# Mutating a minibinder against a Gordonia DUF559 protein

The target is a DUF559 domain-containing protein from Gordonia.

Target sequence: MRLTRMDLPTDPHGLILRSETAGTLISDEQLRRMVSTKTLARLWPGAMADFTVVSELHAIERHRLTVIAAARAGRPGRIFSHVSSAAMHRLPMLWPDLSKVHVTSPRVGKRATNIIRHQAIVDLPDIEVVDGVTVTSIERTACDVARMGTNRQALAVLDAALRRDADPDRMRQILDSCRGFKGVEMLRRALAHANASSESVGESLSRAVMLEFPDLPVPRQLVKIVDDHGRFIARVDFLLANRVIGEFDGMVKYSGGLGTEPARQTVVKEKAREDKLRAQGYIVVRWTWPDLADKARFYAQIKKALRFGGIE

Starting binder sequence: MEKKEKIYKKMEKMLDVISVGEVKLSDYVPKEDFSDEELKEIFEDFKKMFKGFIGEEKLKKLLS

Backbone model:
Amino acid sequence: MRLTRMDLPTDPHGLILRSETAGTLISDEQLRRMVSTKTLARLWPGAMADFTVVSELHAIERHRLTVIAAARAGRPGRIFSHVSSAAMHRLPMLWPDLSKVHVTSPRVGKRATNIIRHQAIVDLPDIEVVDGVTVTSIERTACDVARMGTNRQALAVLDAALRRDADPDRMRQILDSCRGFKGVEMLRRALAHANASSESVGESLSRAVMLEFPDLPVPRQLVKIVDDHGRFIARVDFLLANRVIGEFDGMVKYSGGLGTEPARQTVVKEKAREDKLRAQGYIVVRWTWPDLADKARFYAQIKKALRFGGIE
Amino acid sequence: MEKKEKIYKKMEKMLDVISVGEVKLSDYVPKEDFSDEELKEIFEDFKKMFKGFIGEEKLKKLLS
């Protein structure tokens, strides 16, 4: 028998809870069949959503929905944490592992198939409710994610939290309460370098990679450049040694891969902007995700630009 | 080798890991602008890039 989801009780998030199908004509067997035929996607035991909707979600939004499903269909009283809380806050992260739902509890954490339990006390100021889900605060979340990541991942999530107006004094208090925890020294170093002026995880990564080279100047970020008459030219991602402008462009554009011309005035405007910056005496360097994946090449690119600018 | 659609999905999965939705693959690699062979070459570049970020073991797990 073929069934549709048209008549299933669905919550405001698009979730269908097995506990809420009582009193309908839909049996558990029919729900299982809708999952096996990819009408529904199972997000959690007892919680499903439209298969097409779920399959089209970006990773963080899919994880958000999974956390909401776990909160509604699972045990009450959980505090969701780490990357799960970050997803609820829509806090950007570098390559997070979103394969499991994270919770924090003072009781001993036993790994289960779908859950990672972290044993710790969560202080009352570090508890929030987001979309009906009890989560750690943005400050605690950023510290928890940072502590468990690489230095690059830590800097990215801490920068993202500061962009969201996280309280740096509260983050320092959280750091102090983590003495003896795994990753605390890396968190301390990353927090000392965290900066709200990074506007994306790619800019945070760029800065983190630059900081791995002590002979590079410390970049200034989000710097306004004006012409000889004080008129605004541009706001740039990075300024090195007051001479070299650095711009993160994300992915290499493959426009015209089948012979098509560039489609947009955007290319022309970007060239004109760059020409104005060069006319003011700046060296302009641009890089992408592939450049950052090879830090020796990235370093050489930055050093070359500094040398053109007469530095070192 | 793999079909164009499977390759494109794997590339999207890799970008989801790096950018958490900040970067759309279609903004940089529109599927309809590239031949199957061109997409295959871009896919190899993606694998090399992501191996550099997350290492070969994690990349294999991501693409499995």

All structures and binding changes described here are computed predictions, not experimental observations.

## 1. Valine 23 to glutamate

Mutating the binder's valine 23 to glutamate makes the modelled interface deteriorate sharply. Val23 lies in a loop and only grazes the target's Met251, but with glutamate there the binder can no longer be placed reliably. A carboxylate is costly to remove from water, and in this version of the binder it may find no compensating partner. The starting sequence remains the working design.

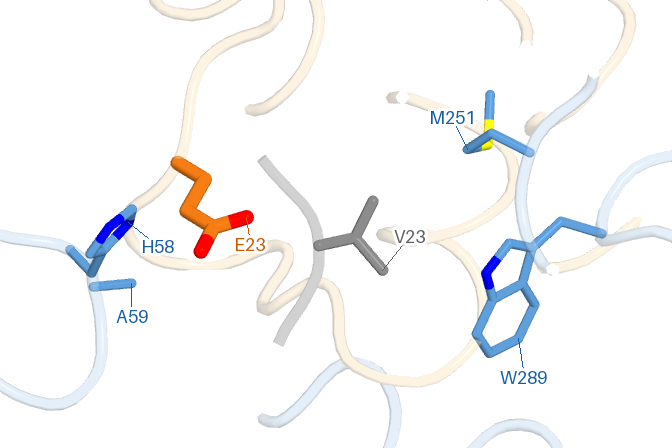
Valine 23 (gray) to glutamate (orange), with the mutant laid onto the earlier pose and target residues His58, Ala59, Met251 and Trp289 in blue. In every panel, a dashed line is a polar contact in that particular model; some don't hold up in repeat predictions, and the text doesn't count them.

## 2. Phenylalanine 34 to histidine

With the binder's phenylalanine 34 changed to histidine, the modelled interface improves. Phe34, a loop residue, rests against the target's Tyr254, which the smaller, more polar histidine hardly reaches.

The binder also shifts. Its Ile18 gains a backbone hydrogen bond to the target's Trp95, while its Ser19 and Val20 settle against the target's Trp289 and Leu94, respectively. In exchange, binder Val17 gives up its packing and backbone hydrogen bond with Trp95, and binder Asp16 stops packing against target Ala59. The benefit may come from this reseating more than from the histidine itself. His34 enters the working design.

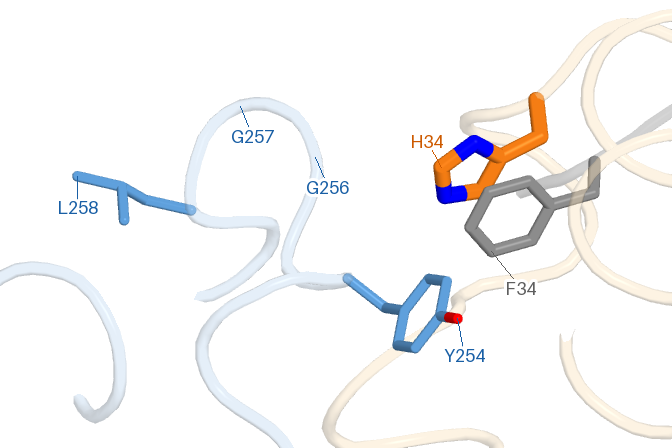
Phenylalanine 34 to histidine, beside target Tyr254, Gly256, Gly257 and Leu258.

## 3. Aspartate 33 to leucine

The modelled interface deteriorates on mutating the binder's aspartate 33 to leucine. Asp33 has no lasting contact with the target, and the mutant's position is uncertain, so contacts do not explain the result. Aspartate often suits exposed turns, and a hydrophobic replacement might unsettle this loop. The working design keeps Asp33.

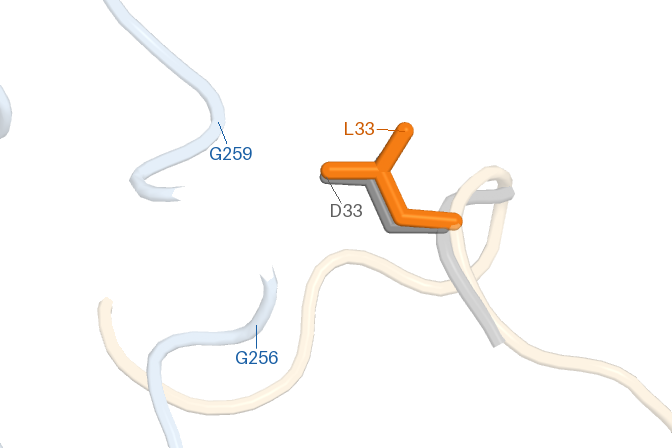
Aspartate 33 to leucine, with the mutant laid onto the earlier pose near target Gly256 and Gly259.

## 4. Histidine 34 to tyrosine and methionine 49 to leucine

This binder mutant combines histidine 34 to tyrosine with methionine 49 to leucine, and its modelled interface deteriorates greatly. Beforehand, His34 brushes the target's Tyr254, while Met49, in the binder's second helix, lies against the target's Trp289, Pro290 and Ala293. Afterwards, no dependable arrangement of the complex emerges.

Branched leucine may fit that surface less well than flexible methionine, or tyrosine may reverse the shift that came with histidine. The effects cannot be separated, and neither mutation is kept.

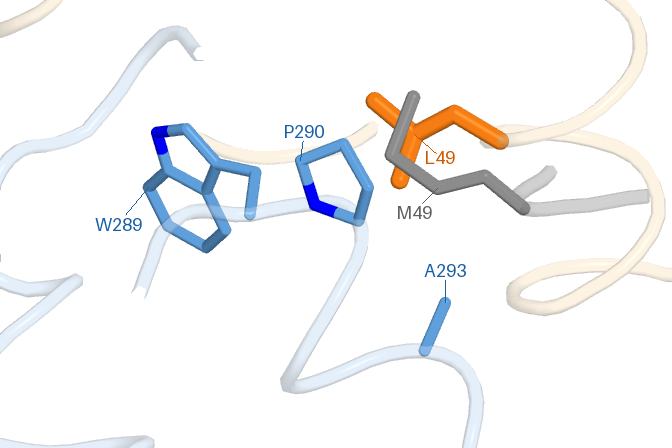
Methionine 49 to leucine, beside target Trp289, Pro290 and Ala293.

## 5. Valine 23 to glutamate and phenylalanine 50 to tyrosine

Changing the binder's valine 23 to glutamate and phenylalanine 50 to tyrosine improves the modelled interface. Val23, which by now packs against the target's Met251, gives way to a glutamate that lies along the target's Trp289 and hydrogen-bonds to it. Glutamate suits tryptophan because its methylene groups can cover the ring while its carboxylate accepts a bond from the indole NH. Binder position 50, in the second helix, has no stable target contact before or after, and binder Val20 loses its packing against target Val201.

The same glutamate is strongly unfavorable in mutant 1. The shift accompanying His34 may have brought a partner within reach, or Tyr50 may contribute indirectly, so neither new mutation can take sole credit. Both are carried forward.

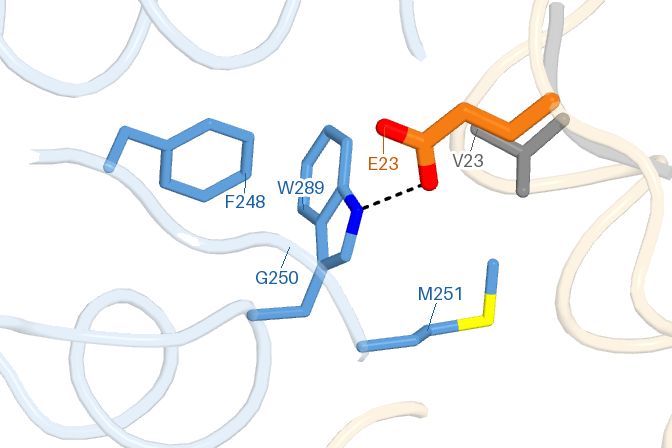
Valine 23 to glutamate, with the old binder laid onto the new pose near target Phe248, Gly250, Met251 and Trp289.

## 6. Methionine 49 to glutamine

A large deterioration of the modelled interface follows the mutation of the binder's methionine 49 to glutamine. Met49 covers the target's Trp289 and Pro290, whereas the mutant finds no well-defined seat on the target. Glutamine is about as long as methionine but ends in a polar amide, which suggests that these rings need a nonpolar partner and that length alone is insufficient. Met49 stays.

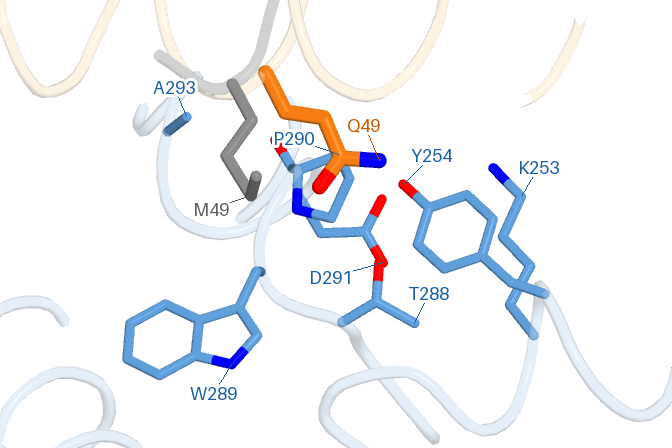
Methionine 49 to glutamine, with the mutant laid onto the earlier pose among target residues including Tyr254, Trp289, Pro290 and Ala293.

## 7. Serine 19 to isoleucine and glycine 52 to phenylalanine

When the binder takes both serine 19 to isoleucine and glycine 52 to phenylalanine, the modelled interface deteriorates markedly. In the first helix, Ile19 meets the target's Trp289 as serine does. In the second, Phe52 presses against the target's Ala293, which glycine only skims.

Elsewhere, however, packing is lost between binder Ile18 and target Trp289, and between binder Met49 and target Pro290. One or both of the bulkier side chains may push established contacts apart. The working design is unchanged.

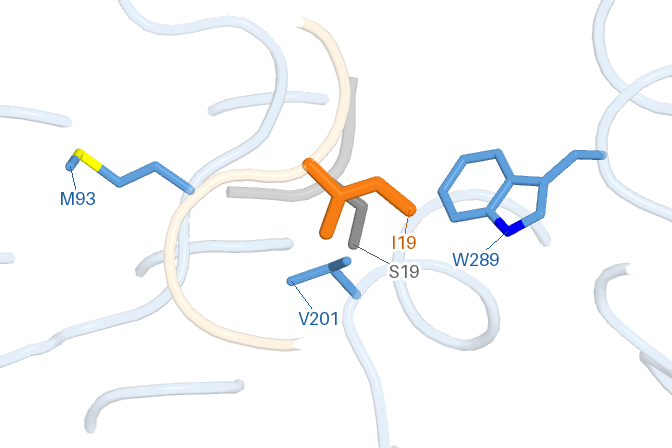
Serine 19 to isoleucine, beside target Met93, Val201 and Trp289.

## 8. Valine 20 to glycine

The modelled interface improves when the binder's valine 20 becomes glycine. This loop valine sits against the target's Ile60 and Pro96 and shares a backbone hydrogen bond with its Met93. Glycine retains only faint contact with Ile60 and Met93, so the contacts alone do not account for the gain. Glycine allows backbone angles that valine disfavors and may relieve strain in the loop. Gly20 joins the working design.

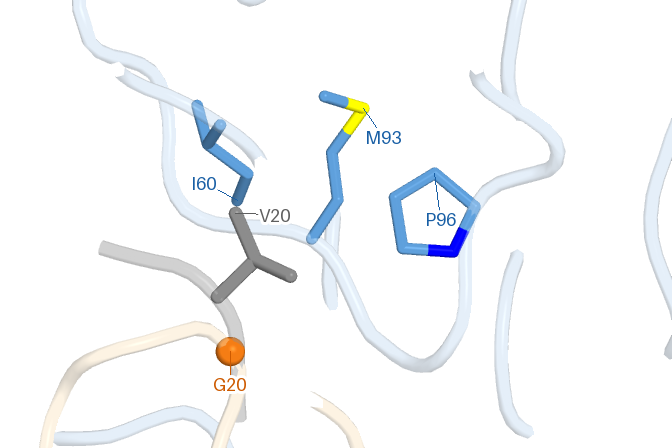
Valine 20 to glycine, beside target Ile60, Met93 and Pro96.

## 9. Aspartate 16 to leucine and isoleucine 18 to methionine

Two mutations in the binder's first helix, aspartate 16 to leucine and isoleucine 18 to methionine, together cause the modelled interface to deteriorate severely. Leu16 still lies against the target's His58 but cannot reproduce aspartate's hydrogen bond to the backbone of target Ala59. Met18 keeps the backbone bond to target Trp95 but loses isoleucine's packing against target Trp289. Binder Tyr28 also stops packing against target Val252. Any of these losses could contribute, and both mutations are discarded.

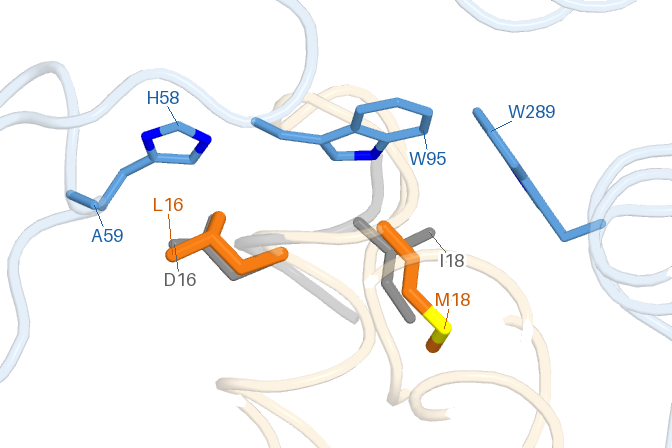
Aspartate 16 to leucine and isoleucine 18 to methionine, beside target His58, Ala59, Trp95 and Trp289.

## 10. Valine 17 to glutamate

Mutating the binder's valine 17 to glutamate leaves the modelled interface essentially unchanged. Either residue at this first-helix position makes only glancing contact with the target's Trp95. Since the shift in mutant 2, the position seems peripheral enough to accept a charge. The working design retains Val17.

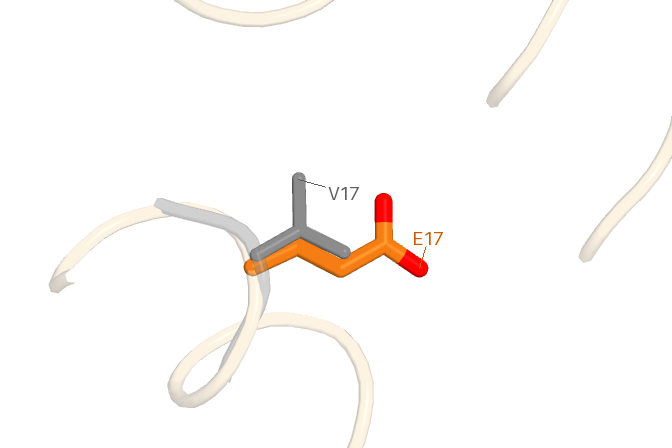
Valine 17 to glutamate, with no target residue close enough to be drawn.

## 11. Isoleucine 54 to phenylalanine

The binder's isoleucine 54 is mutated to phenylalanine, and the modelled interface improves. Both side chains reach from the second helix to the target's Trp95. The partner being the same, the gain plausibly reflects a better fit, with a broad aromatic ring covering the indole more effectively than a branched aliphatic chain. Phe54 is adopted.

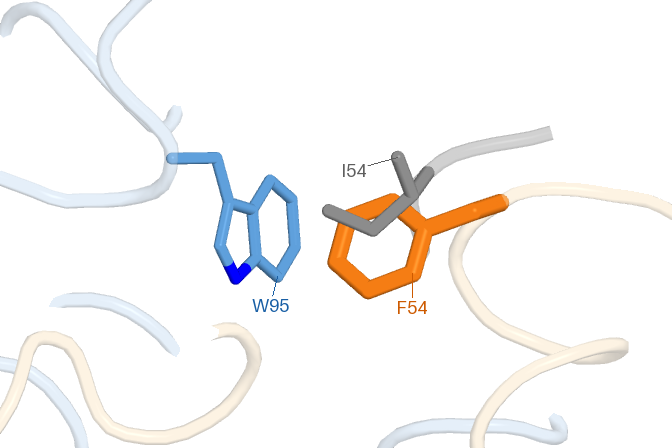
Isoleucine 54 to phenylalanine, beside target Trp95.

## 12. Lysine 6 to glutamate

The modelled interface holds roughly steady after the binder's lysine 6 is changed to glutamate. Neither side chain engages the target from this site early in the first helix. A hydrogen bond between binder Asp45 and target Tyr254 disappears without evident cost, which suggests that it is not decisive. Lys6 remains.

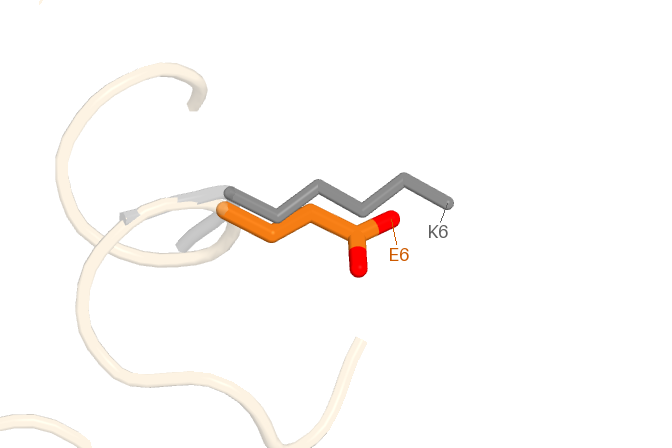
Lysine 6 to glutamate, with no target residue near enough to show.

## 13. Glutamate 12 to lysine

Changing the binder's glutamate 12 to lysine makes little difference to the modelled interface. This first-helix position has no persistent target contact with either charge, probably because it faces solvent. The working design keeps Glu12.

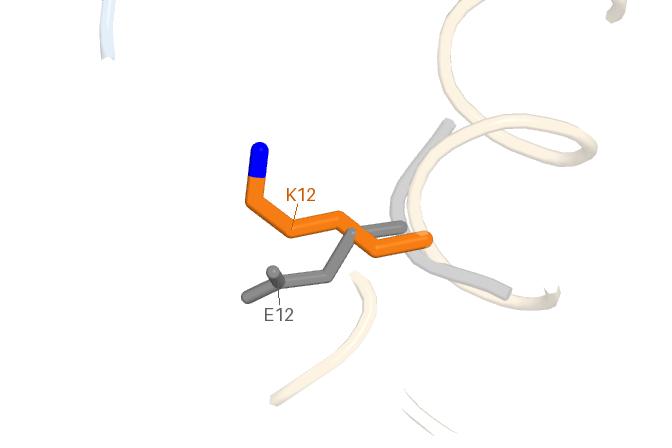
Glutamate 12 to lysine, with no target residue within drawing range.

## 14. Glutamate 22 to glutamine

With the binder's glutamate 22 mutated to glutamine, the modelled interface stays about the same. This loop glutamate lies against the target's Ser200 and Val201 and hydrogen-bonds to the Val201 backbone. Glutamine loses the packing but preserves the bond, so a neutral polar group appears sufficient here. Glu22 is retained.

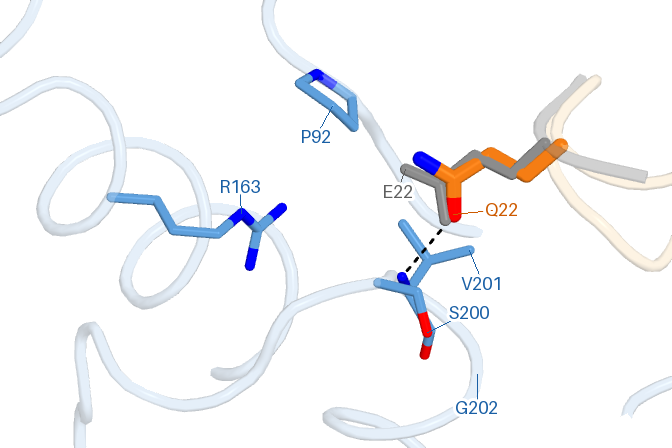
Glutamate 22 to glutamine, beside target Pro92, Arg163, Ser200, Val201 and Gly202.

## 15. Phenylalanine 53 to lysine

On mutation of the binder's phenylalanine 53 to lysine, the modelled interface deteriorates steeply. Phe53 extends from the second helix into a hydrophobic patch formed by the target's Trp95, Leu205, Trp289, Leu292 and Ala293. The lysine mutant has no trustworthy docked position, probably because it both removes the ring and offers a charge to a nonpolar surface. Phe53 stays.

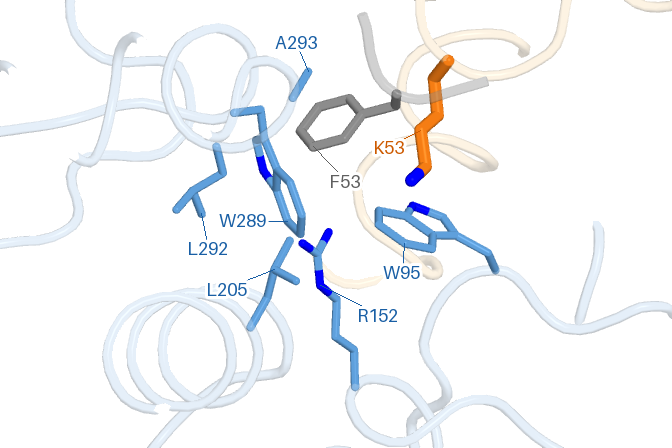
Phenylalanine 53 to lysine, among target Trp95, Arg152, Leu205, Trp289, Leu292 and Ala293.

## The resulting design

The best design overall is mutant 11, whose modelled interface is confidently predicted and greatly improved over the start. It carries valine 20 to glycine, valine 23 to glutamate, phenylalanine 34 to histidine, phenylalanine 50 to tyrosine and isoleucine 54 to phenylalanine.

Final binder sequence: MEKKEKIYKKMEKMLDVISGGEEKLSDYVPKEDHSDEELKEIFEDFKKMYKGFFGEEKLKKLLS

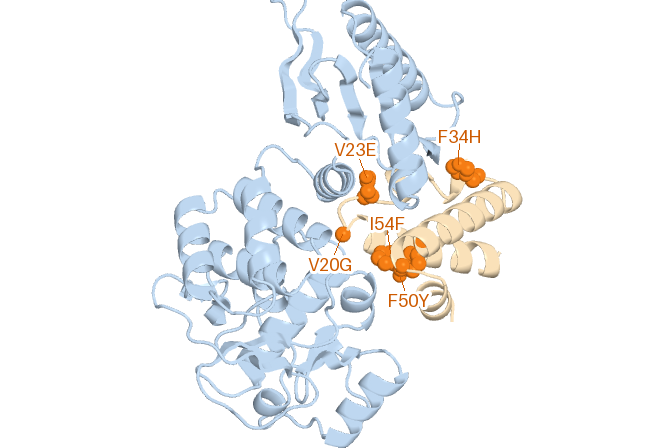
The final complex, with the target pale blue, the binder pale orange and the side chains that differ from the start as orange spheres.

## What this target wants from a binder

The predictions favor nonpolar cover for the target's Trp95, Trp289 and their neighbors. On the binder, this means phenylalanine at 53 and 54, methionine at 49 and probably isoleucine at 18. A second target patch, Met251 and Tyr254, is covered by binder Leu15, Tyr28, Val29, Ile42 and Phe46, beside a salt bridge from binder Asp45 to target Lys253, although no mutant tests these positions directly.

Around this packing, the predictions favor polar side chains with specific partners: binder Asp16 with the backbone of target Ala59, glutamate or glutamine at binder position 22 with the backbone of target Val201, and binder Glu23 with target Trp289. Glu23 is favored only in the designs that also carry His34 and Tyr50. In the binder's loop, the smaller Gly20 and His34 are preferred even though they touch the target less.

The predictions disfavor glutamine at binder position 49, lysine at 53 and leucine at 33, along with paired mutations that cost Ile18 its packing against the target's Trp289. Charge changes at binder positions 6, 12 and 17 are tolerated but bring no predicted gain.